Nanobody binding to a carrier domain, one change at a time

A glutamate sits on a helix of our target, a charged side chain in a site otherwise rich in valine, methionine and aromatic rings. The target is a carrier domain-containing protein from Paenibacillaceae, possibly just one domain of it, and the binder is a nanobody. All the structures and outcomes here are computed predictions, and none comes from an experiment.

The target sequence: METIQTEQQIQSFLKDRICELLERPGLSEELTIDTQLSEVGMDSVMLVNLMVHIEQHYQIFYEDDELLAENFATIQIITDKIQEKLGLGD

The starting nanobody: EVQLVESGGGLVQTGDSLRLSCAASGSTSDIYAMAWFRQAPGKQRELVARVLSDGRAAYADFAKVRFTISRDTAKQTVYLQMSSLRPEDTAVYYCAVFKGYYDYWGQGTQVTVSS

Here is the predicted structure of the unmutated complex.
């Protein structure tokens, strides 16, 4: 890891990928860390796509019990899990 | 560009097994992950299982016991071994490939499980 990832950097990465997957570049100003992603149009295929982007970018791995849609419900939930896997959360 | 061809679907009875195959061709050298999704009529497409280039696999909860995903990296082919099939497994099964930040999809293969 060349750079320590801040919570803000992770959230920005996620917003960019979510807007890209939804094909709505202006959405980034409407997204909050607590926005329910299902309510803005994220479906199961988009969630797996996002998961793959995260795994590639941060070089982490999601386990079977972490694939549930509830673990991808909001940007904050996703951010918390990434920080946990990178050892940043404590 | 990646092209995907699924095979192995069909009509089977409850309790039967099927093995699905999906061969990837084209620009396959940088494939990160291969996966199987399924879509029942009127439902959203859902992940069944995915496998990384190093062989690590992850499964949806419904698939964890009954299905096995595997990958032949030399052939760039992904397999789904399905056992103890149930009528609720009836769906079109799609192969997917994740390369960089792009996903590629096959046409789907129908699996129908009669009671």
């Amino acid at each position: 890891m060349e750079t320590i990832q801040t919570e803000q950097q992770i959230q920005s990465f996620l917003k960019d990928r979510i807007c890209e997957l939804l094909e709505r570049p202006g959405l980034s100003e409407e997204l909050t860390i607590d926005t329910q992603l299902s309510e803005v149009g994220m479906d199961s295929v988009m969630l797996v796509n996002l998961m793959v982007h995260i795994e590639q970018h941060y070089q982490i791995f999601y386990e079977d019990d972490e694939l549930l849609a509830e673990n991808f419900a909001t940007i904050q939930i996703i951010t918390d899990k990434i920080q946990e896997k990178l050892g940043l959360g404590d | 560009e990646v092209q995907l061809v699924e095979s192995g679907g069909g009509l089977v009875q409850t309790g039967d097994s099927l093995r699905l195959s999906c061969a990837a061709s084209g620009s396959t050298s940088d494939i990160y992950a291969m996966a199987w999704f399924r879509q029942a009529p009127g439902k959203q497409r859902e992940l069944v299982a995915r496998v990384l280039s190093d062989g690590r696999a992850a499964y949806a909860d419904f698939a964890k016991v009954r299905f096995t995903i595997s990958r032949d990296t030399a052939k760039q082919t992904v397999y789904l071994q399905m056992s103890s099939l149930r009528p609720e497994d009836t769906a079109v099964y799609y192969c997917a490939v994740f390369k960089g930040y792009y996903d590629y999809w096959g046409q789907g293969t129908q699996v129908t499980v009669s009671s």

Numbering runs sequentially along each chain, without an antibody scheme. The nanobody's framework covers target V45 and V48, CDR1 and CDR3 meet the helix from N49 to Q56, and CDR2 reaches from the glutamate, E55, to L67. We compare each mutant with the reference, the best design so far, beginning with this starting nanobody.

Binder Y59, in CDR2, hydrogen bonds through its backbone to target D64. Is predicted binding up, down or flat after Y59Q? Flat. Glutamine keeps the bond, as we might expect of a main-chain interaction, and neighbouring binder A58 now touches D64 too. The reference stays.

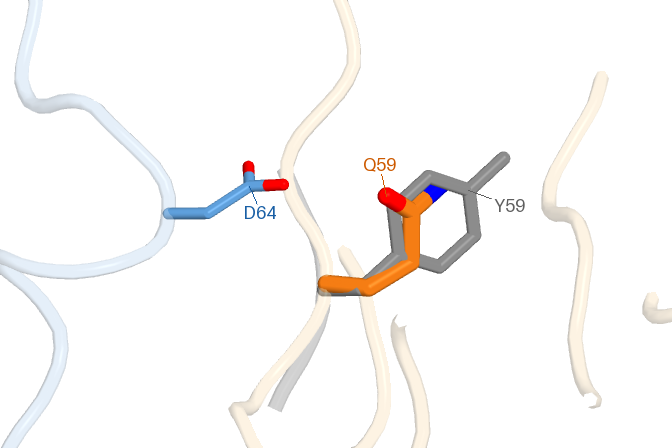
Y59Q beside target D64, with the old side chain gray, the new one orange and target residues blue. Throughout, dashed lines are the polar contacts of just the one model drawn; only those that persist from model to model count as bonds in the text.

In CDR3, Y101 rests against target H53. Does Y101M damage the interface? No, predicted binding holds. Methionine keeps H53 and also reaches target R17, E20 and L21. The flexible chain's wider reach may merely make up for the lost ring, and we keep tyrosine.

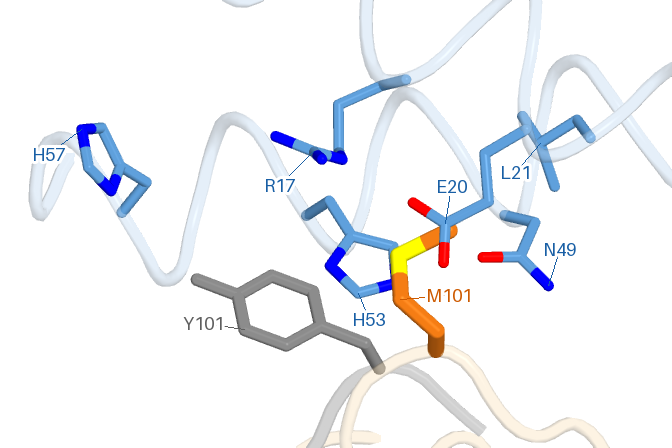
Y101M among target R17, E20, L21, N49, H53 and H57.

Return to binder Y59 and its backbone bond to target D64. Is Y59F, which removes just the hydroxyl, expected to bind more tightly than the reference? No, it is predicted to bind about as tightly, and we leave it aside. The bond survives again, suggesting that the backbone matters more here than the side chain.

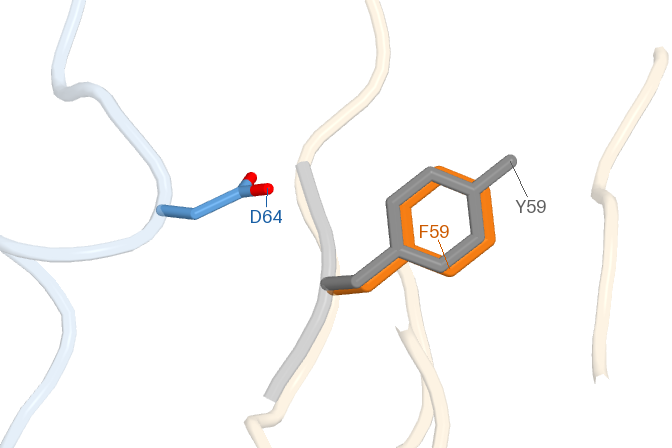
Y59F next to target D64.

Binder R56, in CDR2, lies against target F61. Which way does predicted binding go with R56S? Down. Serine finds no lasting contact, and a new hydrogen bond from binder Y32 to target E55 does not compensate. Arginine's long side chain probably covers the aromatic ring in a way serine cannot, so R56 stays.

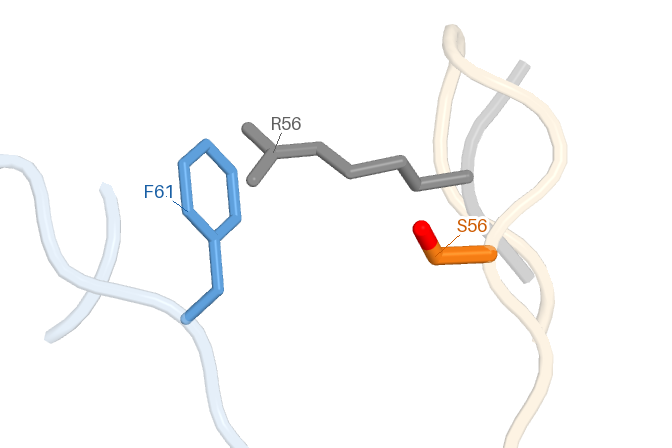
R56S with target F61.

Nearby, the methyl group of binder A58 touches target L67. Would enlarging it with A58L harm the interface? No, binding is expected to hold. Leucine contacts target M51, Y62 and L67, but binder R50 loses its hydrogen bond to the Y62 backbone, and binder F98 leaves target V48. Gains and losses may cancel, and the reference is unchanged.

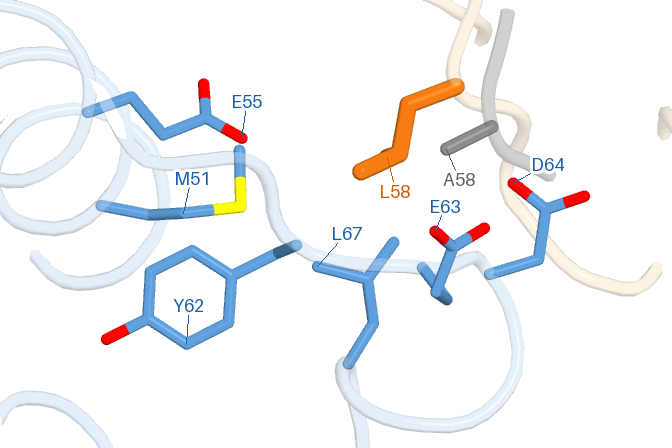
A58L amid target M51, E55, Y62, E63, D64 and L67.

Suppose we remove that methyl from beside target L67 instead. Is the A58G mutant predicted to bind more tightly than the reference? No, its modelled binding is about the same. Glycine only grazes target D64, and binder F98 again loses target V48. The L67 contact seems dispensable, but this mutant is not adopted.

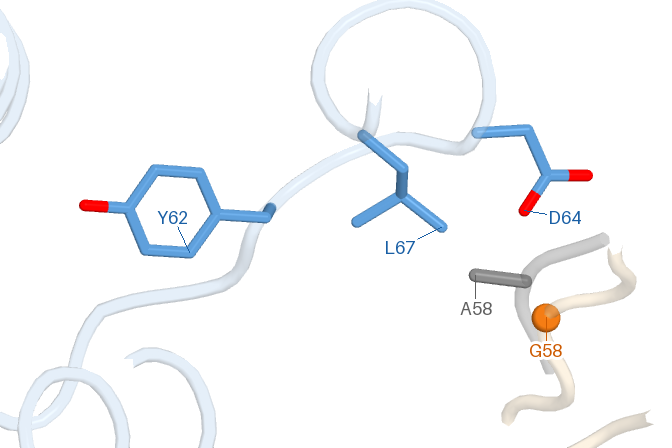
A58G near target Y62, D64 and L67.

Binder R50, in CDR2, forms a salt bridge with target E55, leans on F61 and hydrogen bonds to the backbone of Y62. Up, down or flat after R50G? Predicted binding is far down, and the nanobody can no longer be placed reliably on the target. Glycine offers no charge or side-chain donors, so it probably removes an anchor. We keep arginine.

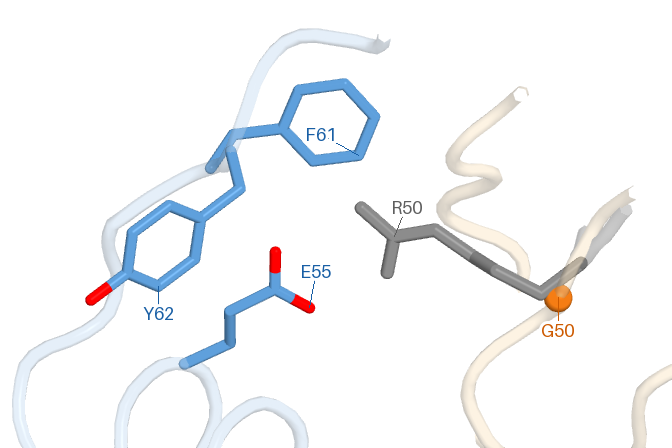
R50G with target E55, F61 and Y62.

In CDR3, D103 hydrogen bonds to target N49. Can you tell whether D103M damages the interface? It does not: the prediction is that binding benefits. Methionine gives up the hydrogen bond but lies against target V45 and N49. Meanwhile binder Y101 gains target Q56, and binder F98 loses target V48. A nonpolar chain plausibly suits the edge of this valine patch better than a carboxylate, which is costly to take out of water. D103M becomes the reference.

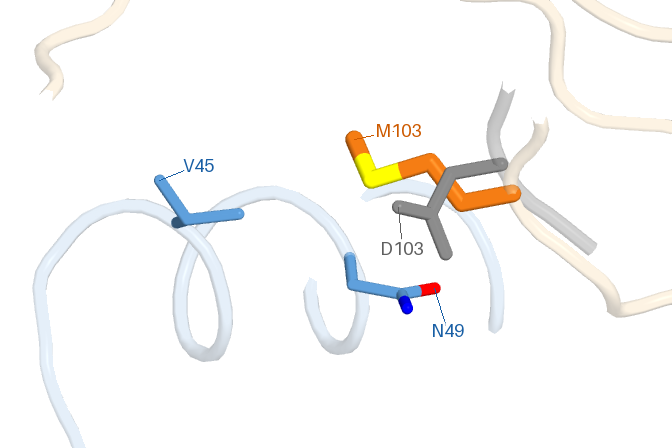
D103M beside target V45 and N49.

In this reference, binder R50 touches target M51 while bonding to E55 and the Y62 backbone. Is R50S, with its small hydroxyl, expected to bind more tightly? No, far less tightly by prediction, and no dependable bound arrangement emerges. Serine can hydrogen bond, but it is uncharged and presumably too short to span these partners. The mutant is dropped.

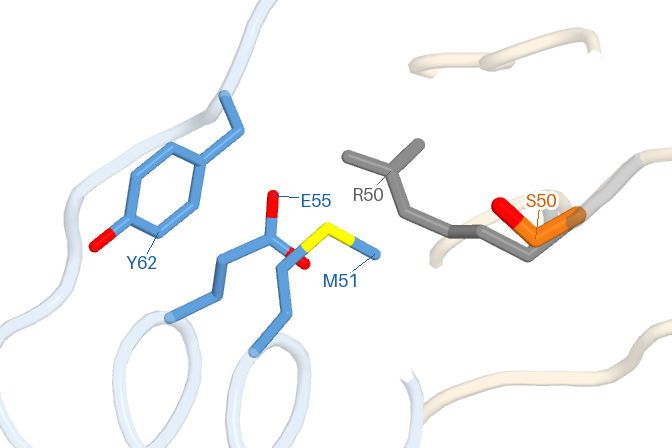
R50S laid onto the earlier design's pose, with target M51, E55 and Y62.

Over in CDR1, Y32 sits against target V52, E55 and Q56 and hydrogen bonds to the E55 backbone. Does predicted binding rise, fall or stay level with Y32N? It falls a long way. Asparagine touches and hydrogen bonds to Q56, but loses V52 and E55. A small amide apparently cannot replace a broad ring lying across the helix, so tyrosine remains.

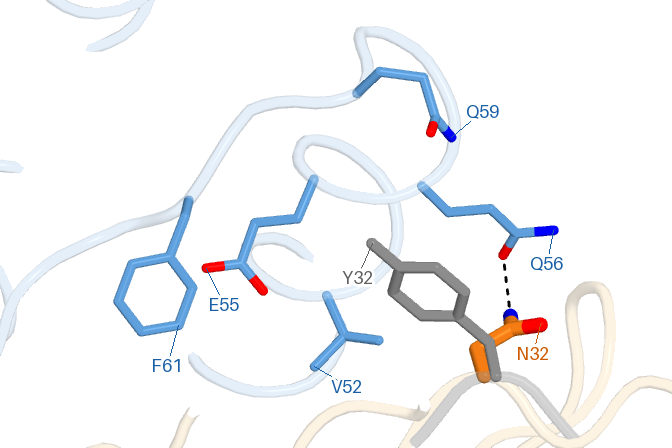
Y32N facing target V52, E55, Q56, Q59 and F61.

Binder D54, in CDR2, just brushes target F61. Does D54L hurt the interface? No, computed binding holds, and so does the reference. Leucine makes no consistent contact with the target. A hydrophobic side chain near an aromatic ring probably earns nothing unless it can settle against it.

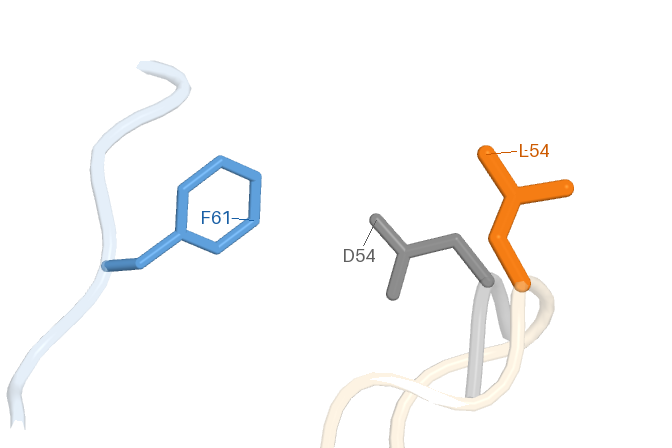
D54L near target F61.

Binder F98, in CDR3, presses on target N49 and V52. Is F98H computed to bind more tightly than the reference? No, it is predicted to bind far less tightly and is discarded. Histidine keeps V52 and hydrogen bonds to N49, yet binder R50 loses target M51, binder Y101 loses Q56, and binder M103 loses V45. The smaller, more polar ring may seat poorly on the helix and loosen the packing around it.

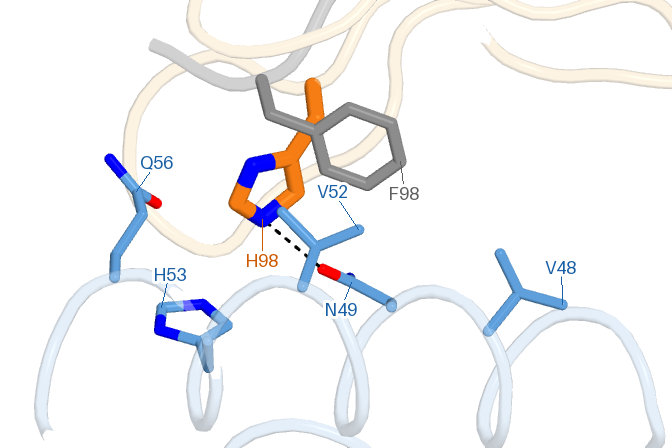
F98H against target V48, N49, V52, H53 and Q56.

Consider binder R50 again, engaged with target M51, E55 and the Y62 backbone. With the amide of R50N, is predicted binding up, down or flat? Far down, with no trustworthy placement of the nanobody, so arginine stays. Glycine, serine and asparagine all lack both its length and its charge. That likely explains their shared outcome, though we cannot separate the two properties.

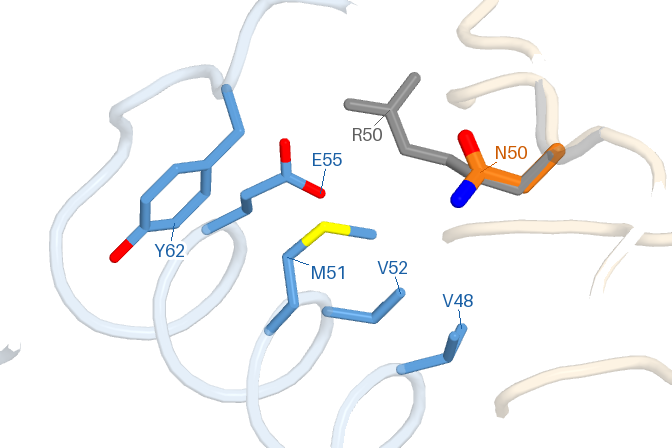
R50N laid onto the earlier design's pose, with target V48, M51, V52, E55 and Y62.

Now take binder F98, on target N49 and V52, and give it a branched hydrophobic side chain. Does F98V damage the interface? Yes, predicted binding suffers greatly. Valine keeps only V52, and binder Y101 loses target Q56. Taken with histidine, this suggests that the position needs bulk and nonpolar character together. We keep phenylalanine.

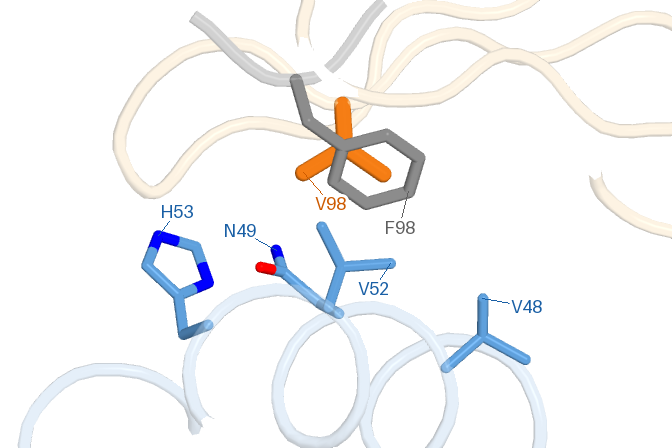
F98V against target V48, N49, V52 and H53.

In the reference carrying M103, binder A58 makes only glancing contact with target Y62, D64 and L67. Is A58G predicted to bind more tightly on this background? Yes, it is, and it becomes the reference. Glycine merely skims target F61 and D64, so the contacts do not explain the gain. The same change was neutral earlier, so its effect may depend on the rest of the binder.

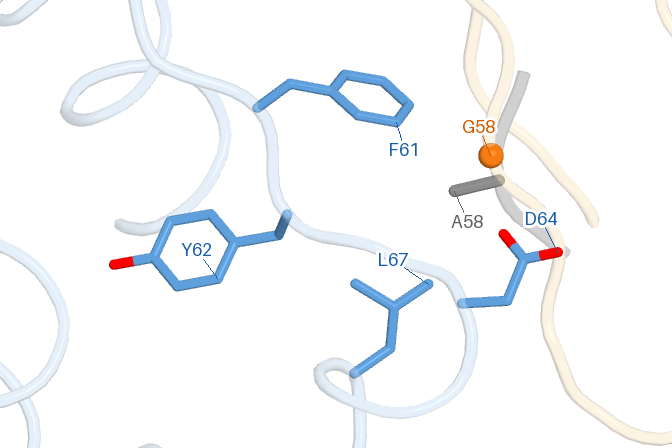
A58G with target F61, Y62, D64 and L67.

Binder G58 now lies lightly against target F61 and D64. Does G58F harm the interface? Yes, binding is expected to suffer. Phenylalanine contacts target Y62, E63 and D64, while new hydrogen bonds join binder Y32 to target E55 and the binder G100 backbone to target Q56. These gains do not account for a decline. Since leucine was tolerated earlier, size alone is an unlikely cause; perhaps a rigid ring sits poorly beside the acidic residues. Glycine stays.

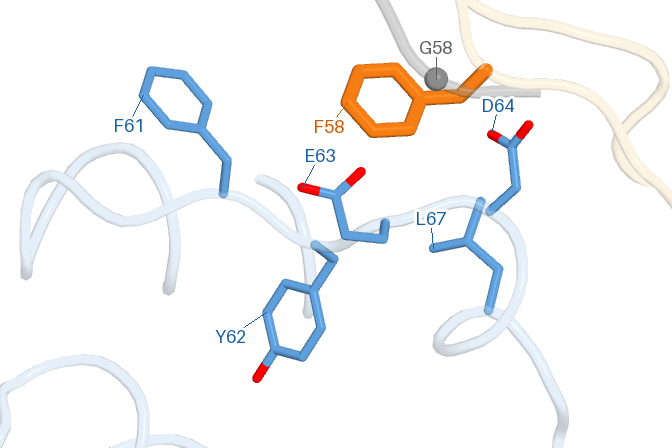
G58F among target F61, Y62, E63, D64 and L67.

The best design overall is A58G/D103M. It is predicted to bind far better than the starting nanobody, with moderate confidence in the modelled interface.

Its sequence: EVQLVESGGGLVQTGDSLRLSCAASGSTSDIYAMAWFRQAPGKQRELVARVLSDGRAGYADFAKVRFTISRDTAKQTVYLQMSSLRPEDTAVYYCAVFKGYYMYWGQGTQVTVSS

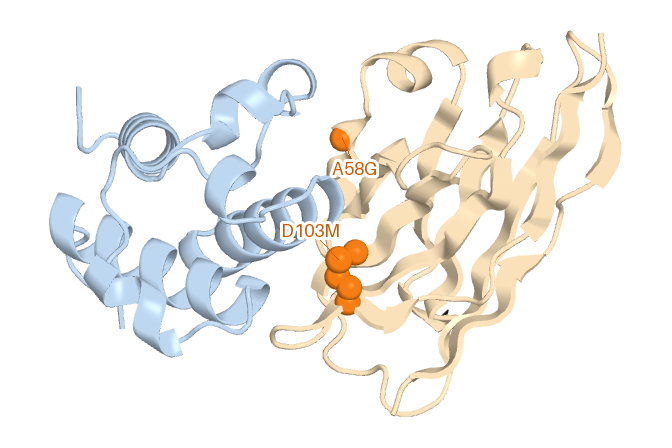
The whole final complex, with the target pale blue, the binder pale orange and the changes A58G/D103M as orange spheres.

So what does this target want from a binder? The predictions favor arginine at binder position 50, pairing with target E55 and reaching the Y62 backbone. They favor large aromatic side chains on the helix around target V52, tyrosine at binder 32 and phenylalanine at 98, and a long side chain such as arginine at 56 against target F61. Near target V45, they prefer methionine to aspartate at binder 103. Framework residues F37, R45, L47 and W105 cover the target's V45 and V48 patch in the model, although no mutant tests them.

Binder position 58 does best as glycine once M103 is present, while 54, 59 and 101 tolerate the changes tried without gaining from them. The predictions argue against shortening binder R50 or R56, shrinking Y32 or F98, and placing phenylalanine at 58. They also caution against trading broad packing for a new hydrogen bond, or assuming that added contacts will improve predicted binding.